# Reshaping a minibinder against a PadR family regulator

A proline on one of the target's helices marked the centre of the binding site. Its ring and the leucine next to it offered a small nonpolar patch, bordered by arginines and acidic side chains. The target was a PadR family transcriptional regulator from Actinomycetota, and the binder was a helical miniprotein of 73 residues. All structures and binding outcomes here were computed, and none was measured experimentally.

Target sequence: MESLSLAEATCLALVAEHESGVHGWHLVRTLAPDGEIGRIWSLSRPLTYRALDLLEEHALITRDRSSRRHLMRVTTRGRRARDAFIDTPVDHVRDLRTAFLVKCELRRRIGLGPADLAGRQLERLDDHLDALISSDTPEDIVASWRARSAAATREFLREMSSR

Starting binder sequence: DSEMEREARRAFRELYDSYKDNPDLDPEVLREAERLLELLVEYFRRKGIPPSEEDIEEFIAMLNHRFKQSILL

In silico complex, binder last:
Amino acid sequence: MESLSLAEATCLALVAEHESGVHGWHLVRTLAPDGEIGRIWSLSRPLTYRALDLLEEHALITRDRSSRRHLMRVTTRGRRARDAFIDTPVDHVRDLRTAFLVKCELRRRIGLGPADLAGRQLERLDDHLDALISSDTPEDIVASWRARSAAATREFLREMSSR
Amino acid sequence: DSEMEREARRAFRELYDSYKDNPDLDPEVLREAERLLELLVEYFRRKGIPPSEEDIEEFIAMLNHRFKQSILL
């Protein structure tokens, strides 16, 4: 995502799910630690509203201020940015458990499967995962732990990509 | 400037200090947390409303969770 933070892009995708509009508090609940996205990667209430303010400033969403509820809708530009976000693999292994899983869940919520993204994710991180796996050595328990975790991650991505 | 803003900074400093010497935590994660604190403070200053105790607790819990996730592969 060229200029959007994970917070901004995630909020954008959640707004885009609601063609007739959505209230900000729905996003707050979804991103709370016990929420459907927040269980993967949570965002506090103030930072959620800040992300929505930034999205509006960049014309990716609109807010109907004529009512008390301030319903939000995605713009055409916003929908394109959402589509690009959920289609783009992450650049770092540490982001697999957060941003990558968020993208997978956002894709599932709009009827897309994970296989295409998982395949591109493997391609993007293949060299990094190989390096971690190849660092396995019996003399260094930390390296061994990380190598085994990377191997499990690669197998998970391979399985997702074959669906 | 507000008393609750100062409380947010104190709570953040406590959390930061408990992780700053952890060799398994990527230093960039700590730098990102510092940026998030300033965004939180700026949000409340722009709205003209100080953060509540709940806002601070929620923010600290969010950061603590992210730090724990970052230590695991």

In the starting model, the binder's second helix laid L40, Y43 and F44 against that proline, target P46, while F59 and M62 of its third helix covered target L47. Each candidate was made from the incumbent, the best design so far, and compared with it. Target residues are labelled as such throughout, and all others belong to the binder.

## 1. L39->Q

L39, in the second helix, rested against target R50. With glutamine in its place, computed binding went up, and the candidate became the incumbent.

Q39 still lay along target R50 and also formed a hydrogen bond to it. Arginine has a nonpolar stem and a tip that donates hydrogen bonds, so glutamine probably suited both parts where leucine suited only one.

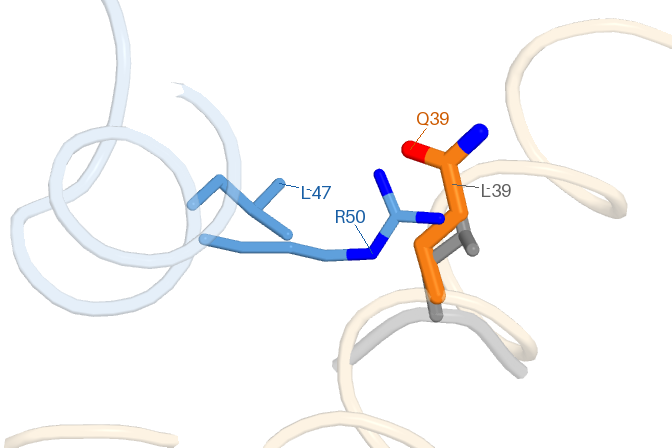
L39->Q beside target L47 and R50, with the old side chain in gray, the new one in orange and target residues in blue. Only one of the repeated predictions is pictured each time, with dashes for its possible hydrogen bonds; only those that persist from model to model count as bonds in the text.

## 2. L36->M, Q39->S and Q69->W

L36 touched target L47, Q39 held its new hydrogen bond, and Q69 in the third helix grazed target R39, I40, R97 and T98. Computed binding fell sharply, and the incumbent stayed.

The complex could not be modelled with confidence. Serine may have been too short to reach target R50, or tryptophan too bulky, but the substitutions could not be judged separately.

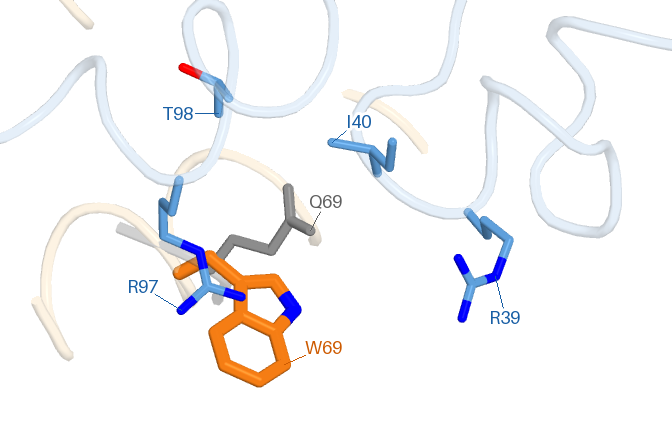
Q69->W with target R39, I40, R97 and T98.

## 3. L73->Q

L73, the binder's C-terminal residue, had no lasting contact with the target. Changing it to glutamine sent computed binding far down, and the candidate was dropped.

No reliable binding arrangement emerged, and the old residue's contacts did not explain the loss.

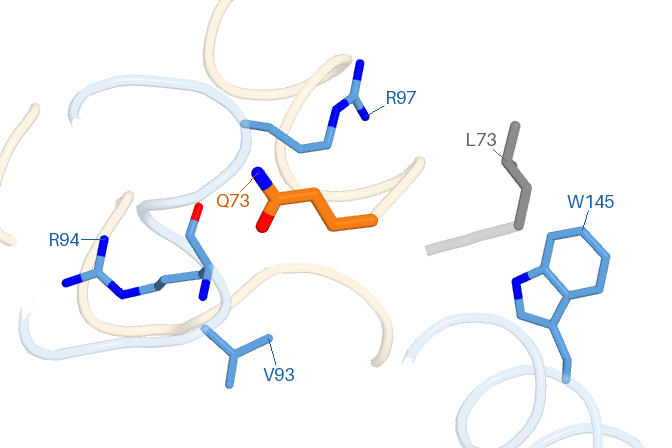
L73->Q, overlaid on the incumbent's pose, with target V93, R94, R97 and W145.

## 4. R66->H

In the third helix, R66 leaned on target W41 and hydrogen bonded to the backbone of target S42. Computed binding went down with histidine, so the incumbent kept its arginine.

H66 preserved both contacts and added a hydrogen bond to target W41. Elsewhere, E58 and Q69 gained packing, but K47 lost its salt bridge to target D53, D55 left target P46, and R46 approached the similarly charged target R50. Those distant costs may have outweighed the gains.

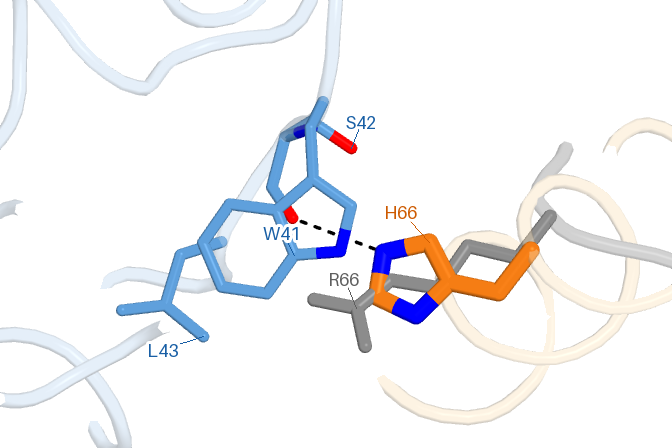
R66->H with target W41, S42 and L43.

## 5. D55->G

D55, near the start of the third helix, formed a salt bridge with target R45 and touched target P46. A steep drop in computed binding followed, and glycine was rejected.

The binder's placement became uncertain. Glycine removes the side chain and tends to loosen helices, and either effect could have been responsible.

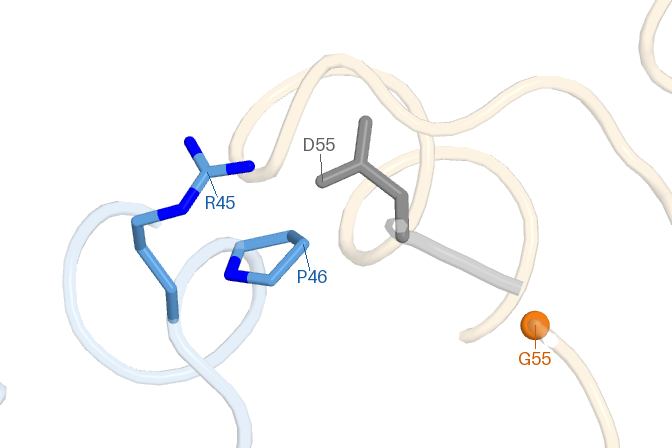
D55->G, overlaid on the incumbent's pose, with target R45 and P46.

## 6. K47->Y and E58->Y

K47, in the second helix, paired with target D53, while E58 in the third brushed target S44, R45 and P46. With tyrosine at both positions, computed binding went far down, leaving the incumbent in place.

There was no trustworthy model of the new contacts. Losing the salt bridge and crowding the interface with large rings were both plausible causes.

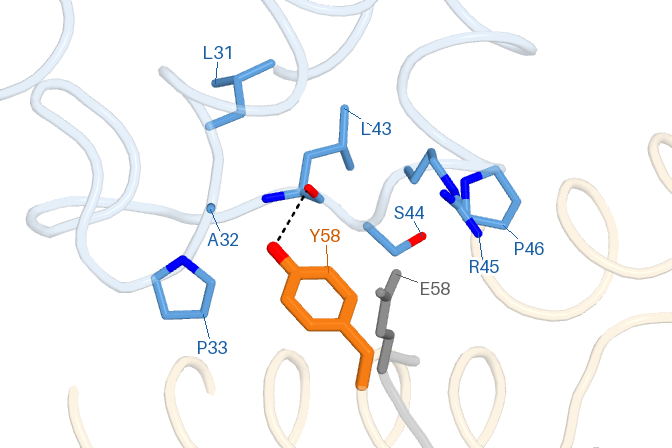
E58->Y with nearby target residues, including P33, S44, R45 and P46.

## 7. L40->F, Q69->N and L73->Q

L40 sat against target P46, Q69 lightly touched the surface around target I40 and R97, and L73 had no regular partner. Computed binding went down, and none of these substitutions was carried forward.

F40 stayed on target P46, N69 made a backbone hydrogen bond with target R97, and Q73 lay against the same arginine. E58 also engaged target S44 and R45. The added contacts did not account for the decline, a reminder that touching more of a target need not improve a prediction.

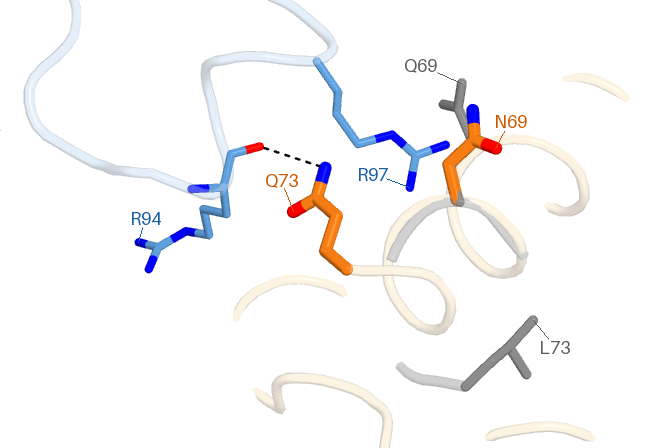
L73->Q and Q69->N with target R94 and R97, the incumbent overlaid on the candidate's pose.

## 8. E58->D

E58 made only glancing contact with target S44, R45 and P46. Shortening it to aspartate raised computed binding and produced a new incumbent.

D58 settled against target S44 and hydrogen bonded to the backbone of target R45. H65 gained a hydrogen bond to target S42, while D55 eased away from target P46. Backbone NH groups at the start of a helix are good partners for a carboxylate, and the shorter side chain probably held its charge there more steadily.

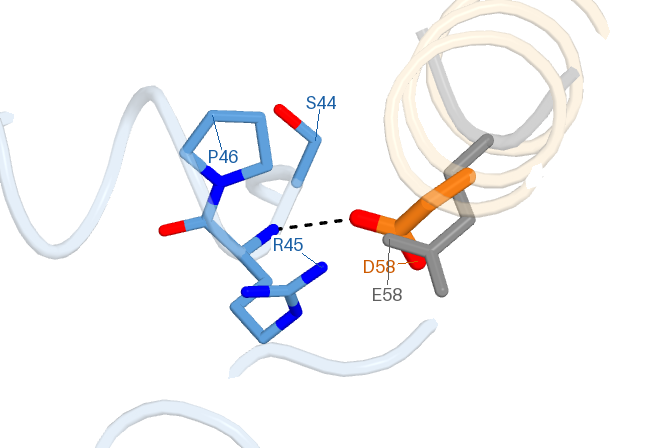
E58->D with target S44, R45 and P46.

## 9. L36->M, K47->Q and D55->V

L36 contacted target L47, K47 bridged to target D53, and D55 now only skimmed target P46. The combination lowered computed binding greatly and was discarded.

No dependable complex was predicted. Each of these positions had already figured in a large loss, so the cause stayed open, though removing the lysine's charge and putting a branched valine in a helix were reasonable suspects.

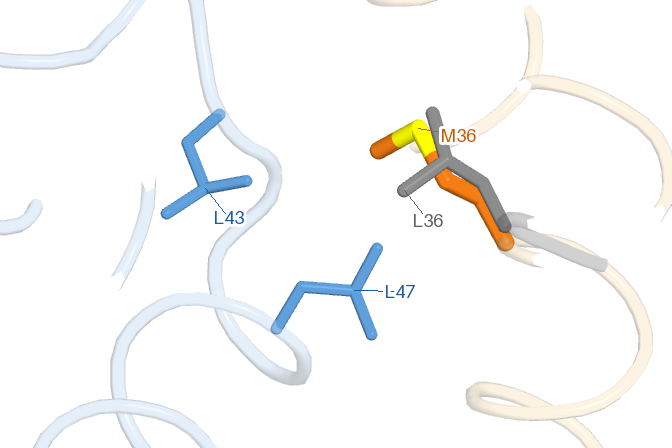
L36->M with target L43 and L47.

## 10. D58->E, S70->F and L72->A

D58 engaged target S44 and the backbone of target R45. Farther along the third helix, S70 grazed target R97 and L72 had no persistent contact. Computed binding dropped steeply, and the incumbent held.

E58 traded the aspartate's contacts for a salt bridge with target R45. F70 met target T98, A72 brushed target R97, and D55 returned to target P46. Undoing the previous gain probably cost something, but the size of the fall suggested that the other substitutions contributed.

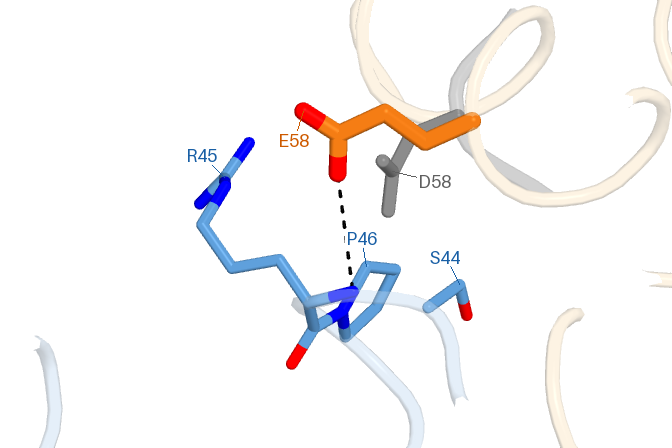
D58->E with target S44, R45 and P46.

## 11. Y43->L, E54->D and F59->W

Y43 spanned target P46, Y49 and R50, E54 just reached target R45, and F59 covered target L47. This candidate's computed binding was far lower, and it was set aside.

Its position on the target was unresolved. Leucine may have covered too little of the central patch, or tryptophan may have overfilled the phenylalanine's space, but neither was tried alone.

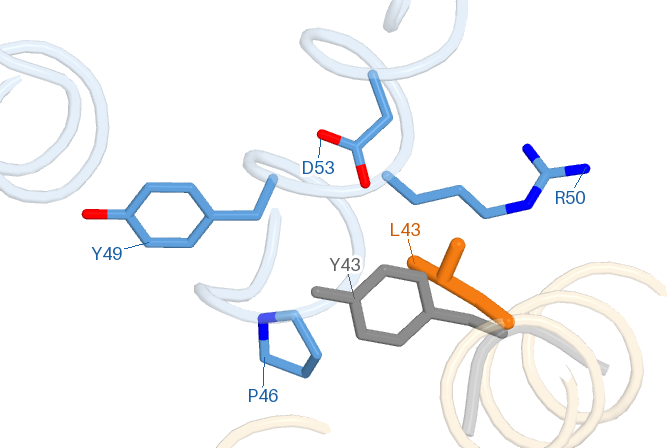
Y43->L, overlaid on the incumbent's pose, with target P46, Y49, R50 and D53.

## 12. D55->S, F59->M and L73->Y

D55 lay at the edge of target P46, F59 pressed on target L47, and L73 faintly touched target R97 and W145. Computed binding went down by a wide margin, so the incumbent remained.

The model was too uncertain to show new contacts. A second loss involving F59 was consistent with a need for phenylalanine there, although accompanying substitutions clouded both cases.

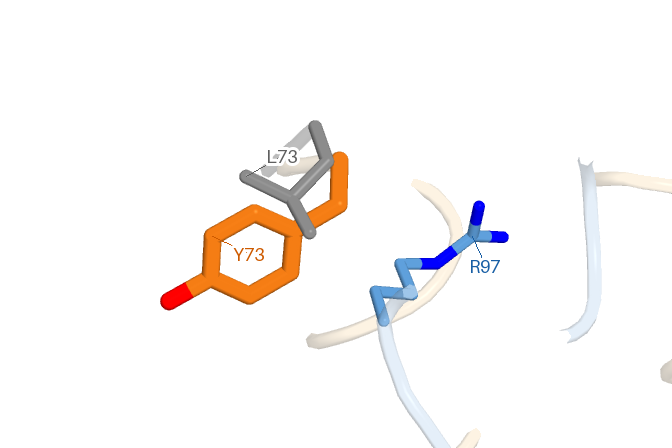
L73->Y, overlaid on the incumbent's pose, with target R97.

## 13. D24->L and L73->Q

D24, in the loop between the first two helices, had no stable target contact, and L73 only skimmed target R97 and W145. Computed binding rose sharply, and both substitutions entered the incumbent.

L24 nestled against target V142 and W145, and neighbouring P23 joined it on target V142. Q73 lay along target R97 and made a backbone hydrogen bond with target W145. Replacing a charge with leucine probably let the loop use a second nonpolar patch. L73->Q alone had fared badly in an earlier incumbent, which hinted that L24 mattered, but the pair may have acted together.

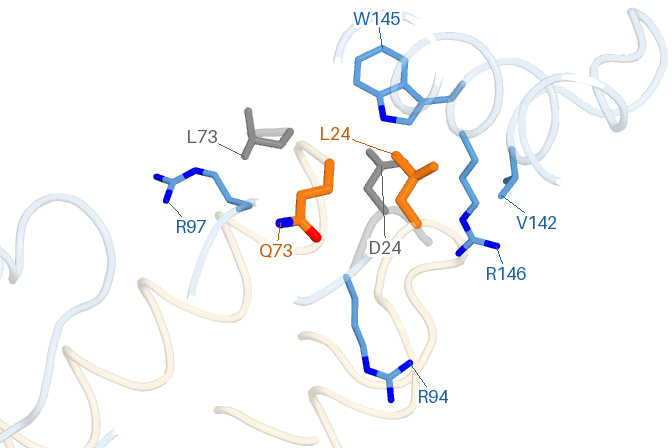
D24->L and L73->Q with target R94, R97, V142, W145 and R146.

## 14. E28->Y, A61->R and R66->H

E28, in the second helix, rested on target R94. In the third, A61 had no consistent partner and R66 contacted target W41 and S42. Computed binding went up, and this candidate took over as incumbent.

Y28 stayed against target R94, R61 reached target P33, and H66 kept the arginine's contacts. H65 gained packing against target S42, while E42 lost its salt bridge to target R50. An aromatic ring beside arginine, or the longer reach at position 61, could have helped. Since R66->H alone had lowered computed binding earlier, its presence here did not show that it was useful.

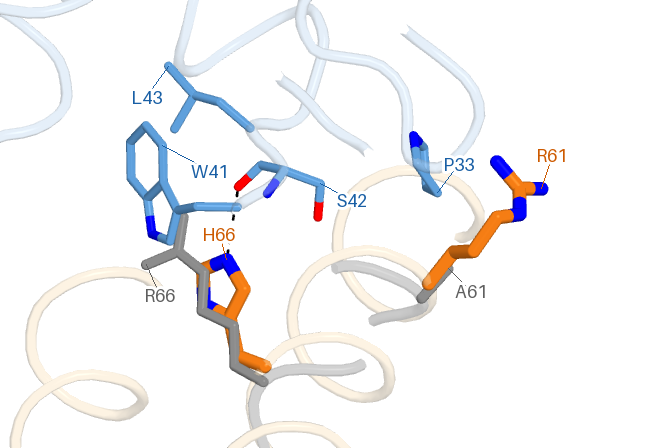
A61->R and R66->H with target P33, W41, S42 and L43.

## 15. F67->W

F67, in the third helix, made no sustained contact with the target. Tryptophan drove computed binding far down and was not kept.

W67 did not engage the target either, yet R61 lost hold of target P33 and H65 of target S42. The larger ring may have disturbed the binder's own packing and shifted the helix that presented those residues.

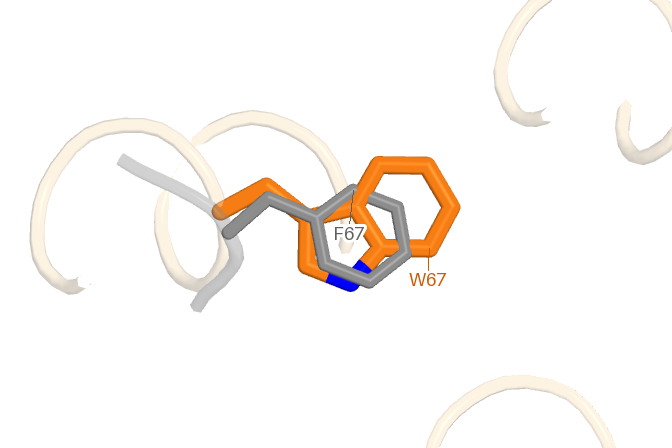
F67->W, with no target residue close enough to be drawn.

## 16. S18->A, L36->Y and R46->K

S18, in the first helix, lacked a steady target partner, L36 touched target L47, and R46 formed a salt bridge with target E57. Computed binding was essentially unchanged, and the incumbent was retained.

A18 stayed off the interface and Y36 maintained contact with target L47. K46 did not keep the salt bridge and Q73 lost its hydrogen bond to target W145, but E42 paired with target R50 again. These exchanges may have cancelled out, or each may have mattered little.

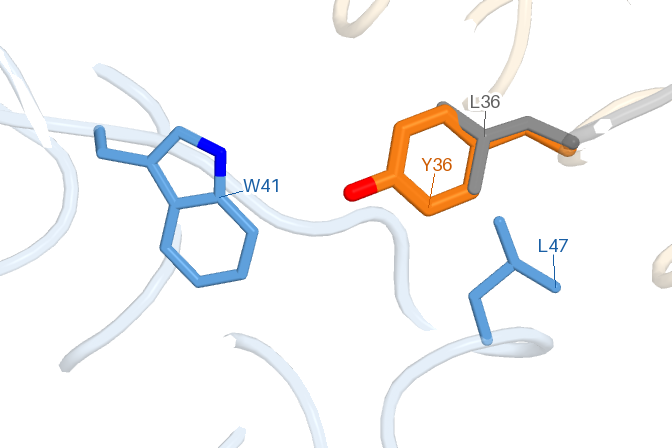
L36->Y with target W41 and L47.

## 17. E3->P

E3, at the beginning of the first helix, had no enduring contact with the target. With proline there, computed binding held about level, and the incumbent stayed.

P3 likewise found no partner. Proline is often tolerated in a helix's first turn, which, together with its distance from the target, probably explained the neutral result.

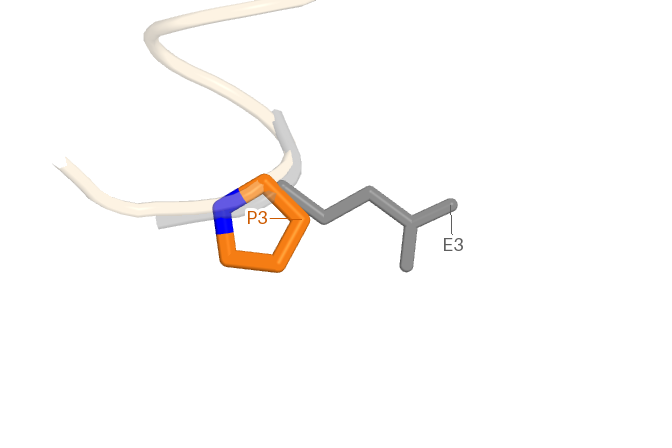
E3->P, with no target residue near enough to appear.

## What the predictions favored

The best design overall was candidate 14, whose sequence was: DSEMEREARRAFRELYDSYKDNPLLDPYVLREAERLLEQLVEYFRRKGIPPSEEDIEDFIRMLNHHFKQSILQ

It carried D24->L, E28->Y, L39->Q, E58->D, A61->R, R66->H and L73->Q. Its computed binding was far above that of the starting design, and its interface was predicted with confidence.

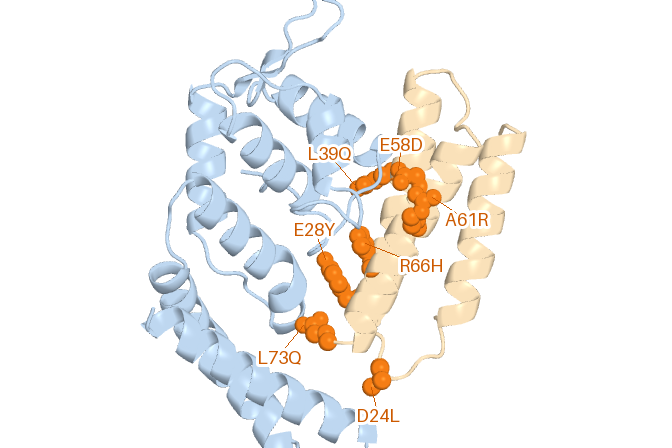
The whole final complex, with the target in pale blue, the binder in pale orange and side chains that differ from the start as orange spheres.

The predictions favored a nonpolar and aromatic centre, with L40, Y43 and F44 around target P46, and L36, F59 and M62 around target L47. At its rim they favored well-placed polar groups: glutamine at 39 for target R50, a short acidic side chain at 58 for the backbone of target R45, and probably a positive charge at 47 for target D53. R61, H65, H66 and Q69 lined the target's loop residues P33 and I40 to S42. The largest predicted gain came from leucine at 24 together with glutamine at 73, which extended the interface over target V142 and W145.

The predictions argued against glycine at 55 and tryptophan at 67, even though the latter lay off the interface. Less certainly, because the evidence came from combined substitutions, they also discouraged replacing Y43, K47 or F59, or placing large rings at 58, 69 or 70.